Side-chain swaps in a minibinder against a DUF5667 domain-containing protein

The site on this DUF5667 domain-containing protein posed a problem of mixed chemistry. Along a helical stretch and its adjoining loop, leucines and isoleucines lay among positively charged side chains, so a binder had to cover oily surface while leaving the charges with water or a polar partner.

Target sequence: MLRRMIILLLFTLLLSYSPINAQEISDSPGAPDETTISDEIEYQLAYPGILPGHPLYKLKVLRDKIQIFLISTPGNKINCYLKQADKGIFATLLLAENGNDDLAAQTALKAEHNVTLINSQINGMSEKPDLELFDKLKTASLKHQETLASTKTHLDEEHQKTIDTVIEFSQRNLNEINRYESITPDRWSTDK

Starting sequence of the 64-residue, three-helix binder: QRRSEQLYNFAVPAFSEISSKQKNGEPLDEDKVDEAADKLNELLATAESKSIIDRALKHLEPLG

The predicted pose of the binder on its target:
């Protein structure tokens, strides 16, 4: 059972139609929902509302910037940046599904920058954040990478390379989140 | 001062119109969108309290 799950994951990651698939060609090649053996990240990305390219998008962006600027509490800023990242990643998928490859790629870059800003906020905190916050940030980051990987299937090769770059940035940001989590609270000011 | 309240009272009808039109799927005039953005920026630059800005921004919540 576990071994069959690993084999199916290897099909999707490495070579879904590899030489093993030559044997599967005698079977149904849309064999029922290998997707039924899903390791999807349990995390709900916030719906973005209006998307880049909408006539009101500039006004939405301005509203969002002002809202974050007015927040003084680092924890509340982090939650706001995370919500913007979640919305941005979801918007990336929607734009790619609609054939808006340039907007999708640009939106992905901007969305990931929010996670970079989260790490900047964490670095400026005088006390280590709660473990619950770290768990949320790690889960969200994995969901972002999962969603970006799925988004690539809708993009041309040029824009797939941009999404690969965003995934790399996400992994670097996630590595930094893990580093902050590993620092013991009494070493926080010294080691962060 | 009274200037920030005057700007709020001028801006809110524009924000409410924009939000209502977006909600109803009605067409928007680009000039009105630019005007609303200019009013929001001026309100931020002149507002005496966060409360006035926060109230103004709530009219843009339907944008998502």

Each round compared a variant with the baseline, the best design up to that point. All structures and outcomes came from computational prediction, without measurement, and real binding may differ.

In round 1, S19->I in the binder's first helix ranked higher and became the baseline. Neither side chain made lasting contact with the target. Nearby, binder Q22 exchanged target I50 for H54, binder L28 gained target P55, and binder I18 lost target L59. The benefit may have been indirect, through a small shift in how the helix sat.

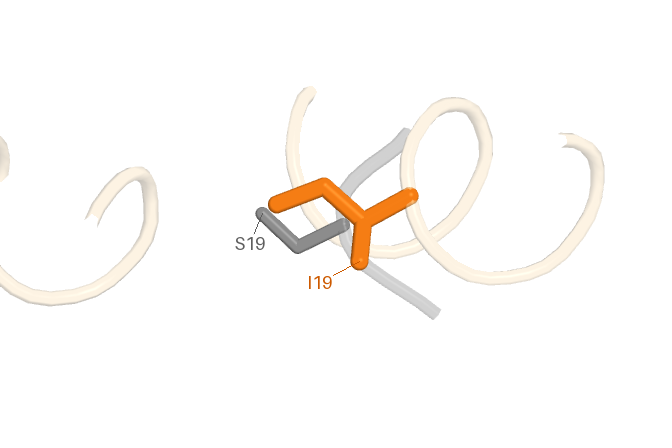
The S19->I swap, with the old side chain gray and the new one orange; target residues, blue in the close-ups, were too distant to draw here. Each close-up shows one of several predicted models, with close polar atoms joined by dashes; the discussion ignores those that don't recur across predictions.

Round 2 tried L60->A in the third helix, and predicted affinity fell steeply. The leucine had rested against target L59 and R63, with its backbone hydrogen-bonded to R63. The variant could not be placed reliably on the target, perhaps because a methyl group left too much space unfilled.

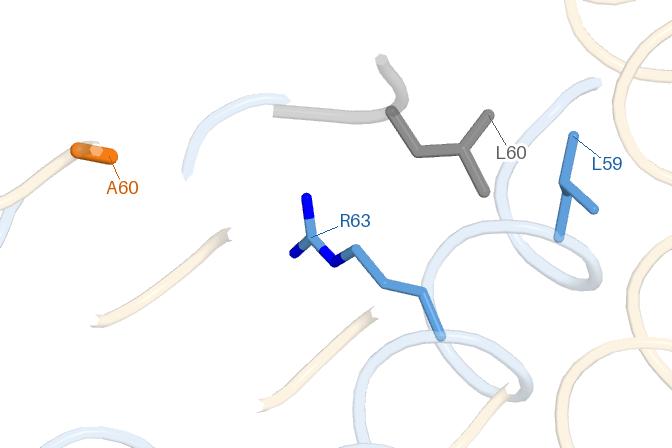
L60->A superimposed on the earlier pose, with target L59 and R63.

Round 3 made L60->R at the same position and ranked far lower, again without a dependable bound structure. Arginine had the length that alanine lacked, but would have brought a positive charge to where leucine met target L59 and R63. Together, the two rounds suggested a need for nonpolar bulk, and L60 stayed.

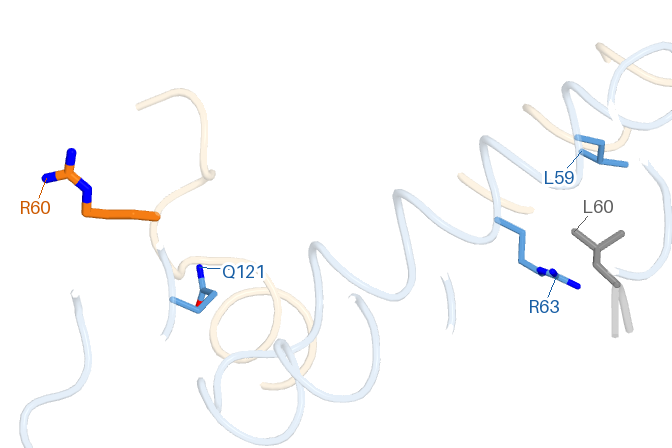
L60->R superimposed on the earlier pose, with target L59, R63 and Q121.

In round 4, D34->E in the second helix left the ranking essentially unchanged and was not adopted. Aspartate had formed a salt bridge with target K58, whereas the longer glutamate found no consistent partner. That ion pair apparently contributed little, as is common for charges exposed to water.

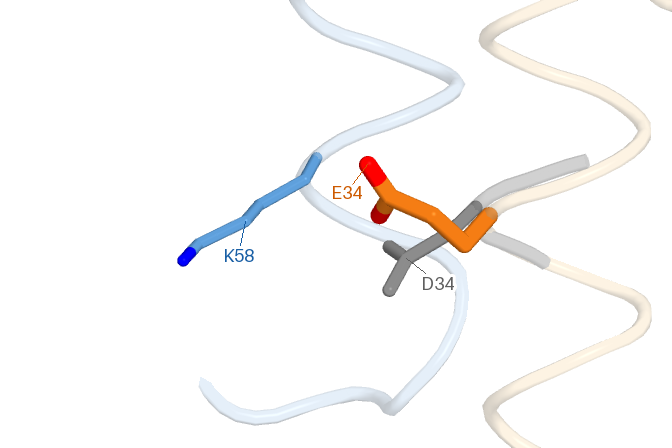
D34->E beside target K58.

Round 5 introduced L44->M further along the second helix, and the variant was predicted to bind much more tightly. Leucine had reached only target I66, while methionine covered I66, F69 and L70. Its longer, unbranched side chain probably followed this hydrophobic patch more closely. The swap was carried forward.

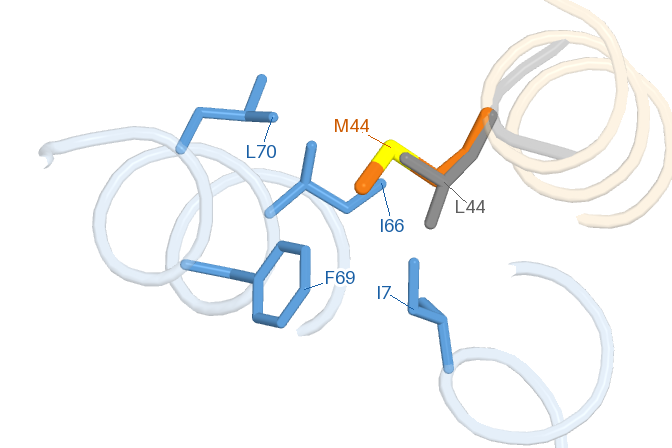
L44->M with target I7, I66, F69 and L70, the old binder overlaid on the new pose.

For G64->D at the binder's C-terminus, in round 6, the predicted effect was strongly negative. The glycine backbone had hydrogen-bonded to target R63 and K87. Aspartate formed a salt bridge with R63 but lay near the target's own negatively charged D64, and binder L63 lost its backbone hydrogen bond to target I50. Repulsion and a disturbed backbone plausibly outweighed the new ion pair, and glycine was retained.

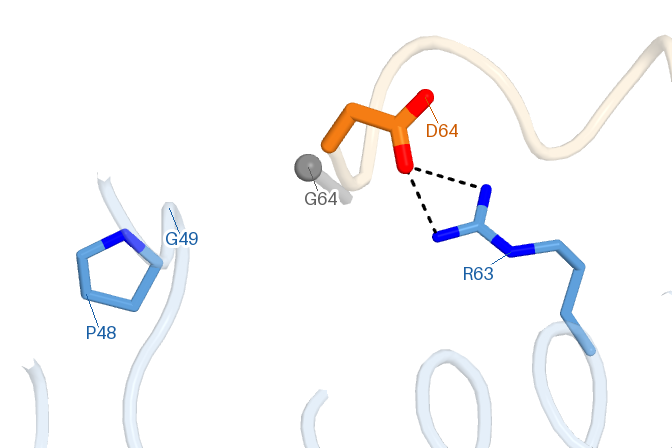
G64->D with target P48, G49 and R63.

Round 7, L63->K at the end of the third helix, gave what was expected to be a far weaker binder. The leucine had nestled among target I50, L56, L59 and K60 while bonding to the I50 backbone. No trustworthy placement emerged with lysine, whose charge would presumably have been costly in this largely oily recess beside target K60. The baseline stood.

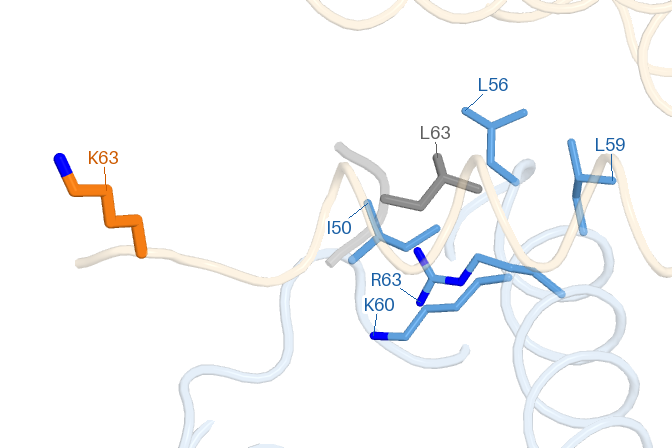
L63->K superimposed on the earlier pose, with target I50, L56, L59, K60 and R63.

In round 8, A45->D in the second helix ranked far lower and was set aside. Neither residue engaged the target consistently, so the contacts did not explain the result.

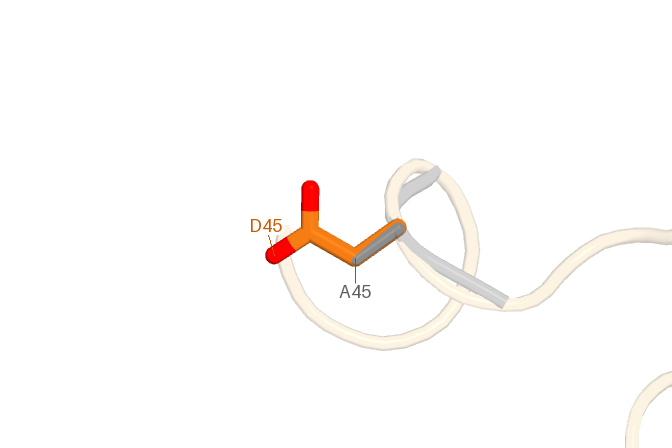
A45->D, the old binder overlaid on the new pose, with no target residue near enough to draw.

Round 9 combined V33->W in the second helix with A47->Q and E48->D in the following loop, and predicted affinity fell sharply. The valine had lain against target L56 and K58, while the loop residues had no regular target partners. Tryptophan may have been too bulky, but the variant's binding geometry was uncertain and no swap was tested alone. None was kept.

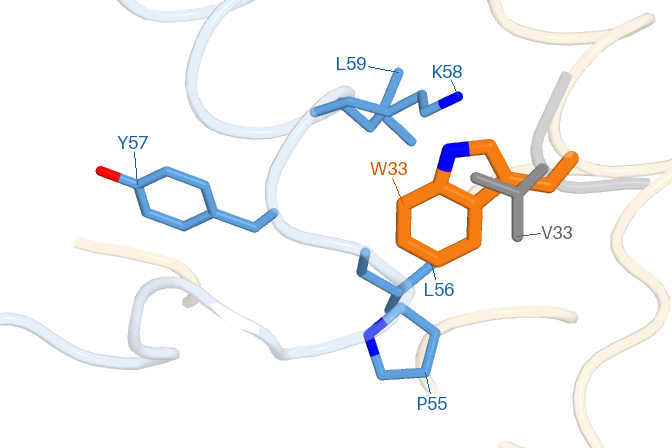
V33->W superimposed on the earlier pose, with target P55, L56, Y57, K58 and L59.

Round 10 brought together Q22->M in the first helix, A47->W in the loop and L57->H in the third helix, and the design was predicted to bind far more weakly. Binder M22 kept target L56 but lost H54, binder W47 reached target F69, and histidine retained leucine's contacts with target R63, I66 and Q67. Meanwhile binder M44 lost target L70. Crowding near M44 or added polarity at position 57 could have contributed, though the effects were inseparable. All three swaps were dropped.

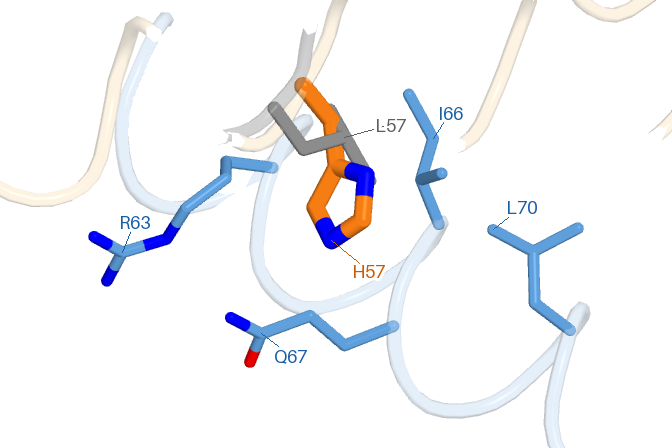
L57->H with target R63, I66, Q67 and L70.

With I18->L in the first helix, in round 11, predicted affinity rose and the baseline was updated. Both isomers leaned on target L56, so the contacts offered no clear reason. Leucine generally suits a helix better than the beta-branched isoleucine, which may have helped.

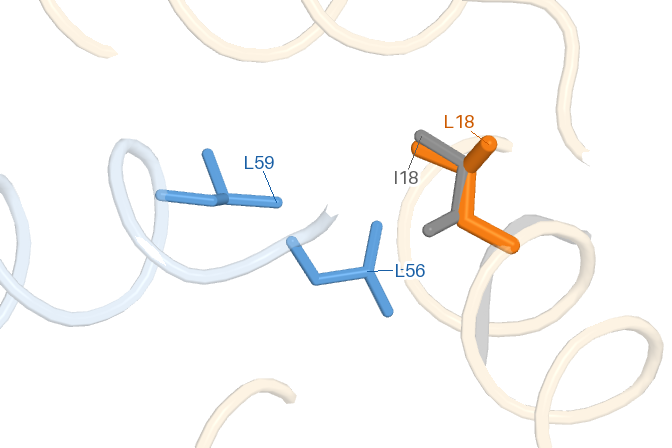
I18->L with target L56 and L59, the old binder overlaid on the new pose.

Round 12 tested L63->F, which ranked much lower and was discarded. Where leucine had fitted among target I50, L56, L59 and K60, phenylalanine yielded no reliable complex. Taken with the lysine result, this implied that the recess selected for shape as well as hydrophobicity, and that a rigid ring fitted poorly.

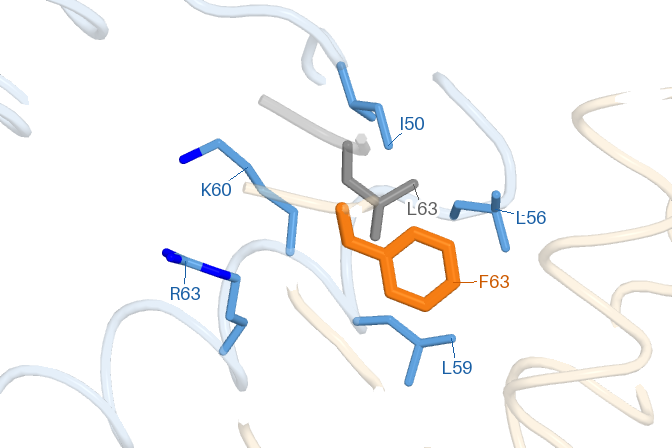
L63->F among target I50, L56, L59, K60 and R63.

In round 13, the predicted effect of K50->F in the third helix was heavily negative. Both side chains lay against target L70, but the backbones of binder L60 and G64 lost their hydrogen bonds to target R63. The ring may have nudged the helix enough to disturb its far end. Lysine remained.

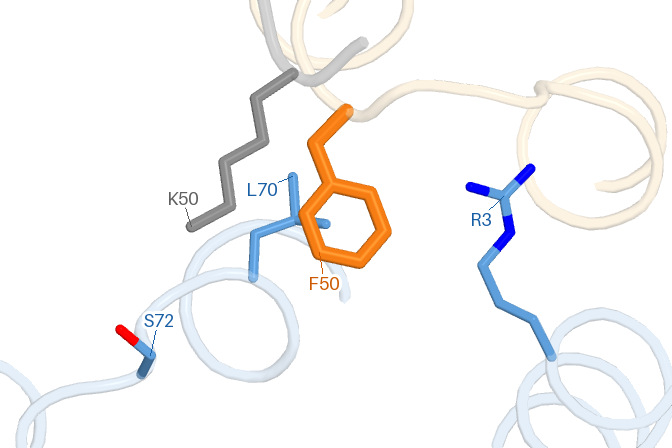
K50->F with target R3, L70 and S72.

Round 14 joined A11->V in the first helix to D34->Q and A37->Y in the second, and the variant was expected to be a stronger binder. Position 11 had no persistent target contact before or after, and binder Q34 replaced the salt bridge to target K58 with a hydrogen bond. Binder A37 had only grazed target L59 and L62, whereas tyrosine lay against both, and against K58. Filling that gap was a plausible source of the gain, although no variant isolated it. All three swaps entered the baseline.

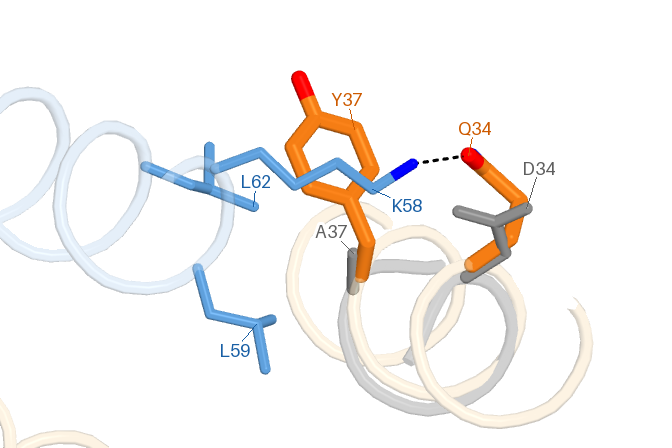
A37->Y and D34->Q with target K58, L59 and L62.

Round 15 made E30->Q in the second helix along with K50->L and L57->V in the third, and it ranked far lower. Position 30 lost its salt bridge to target K58, and the binder sat differently on the target. Its residue 50 moved from target L70 to P55, and its residue 57 from target R63, I66 and Q67 to K58 and L59. The rearrangement could not be assigned to one swap, and the baseline held.

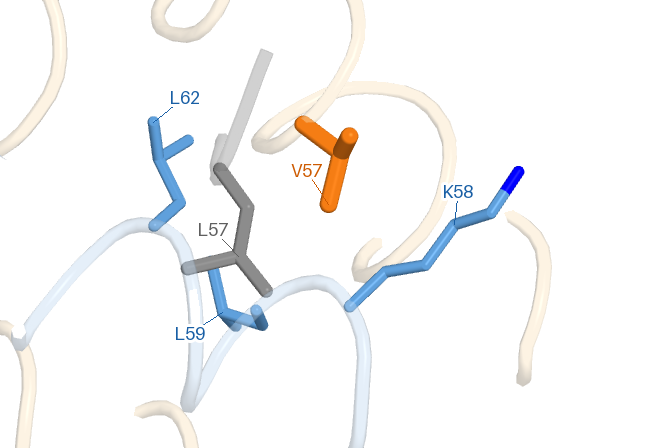
L57->V with target K58, L59 and L62, the old binder overlaid on the new pose.

The best design of the series was that of round 14, carrying A11->V, I18->L, S19->I, D34->Q, A37->Y and L44->M. It ranked far higher than the start, and its interface was predicted with confidence.

Final sequence: QRRSEQLYNFVVPAFSELISKQKNGEPLDEDKVQEAYDKLNELMATAESKSIIDRALKHLEPLG

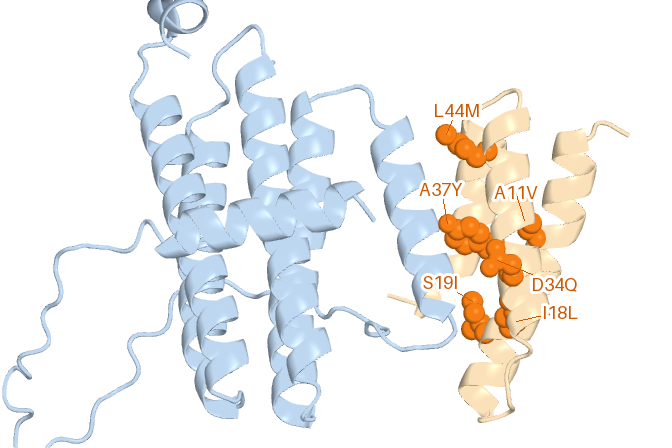
The whole final complex, with the target pale blue, the binder pale orange and the side chains that differed from the start as orange spheres.

Overall, the predictions favored closely fitted nonpolar side chains along the target helix. Binder L18, L28 and V33 gathered around target L56, binder Y37 and L40 covered target L62, and the flexible binder M44 spanned target I66, F69 and L70. On the third helix, binder K50 and I53 met target L70, binder L57 lay along target R63, I66 and Q67, and leucine was preferred to every alternative tried at positions 60 and 63. Isoleucine was favored over serine at position 19 despite making no direct contact.

The preferred design also gave the target's charges polar partners, with binder E30 and Q34 facing target K58 and the backbones of binder L60 and G64 facing target R63. A charge at position 34 appeared dispensable. The predictions argued against alanine or arginine at binder position 60, lysine at 63, phenylalanine at 50 or 63, and aspartate at 45 or 64, with less certain warnings against tryptophan at 33 or 47 and against replacing L57.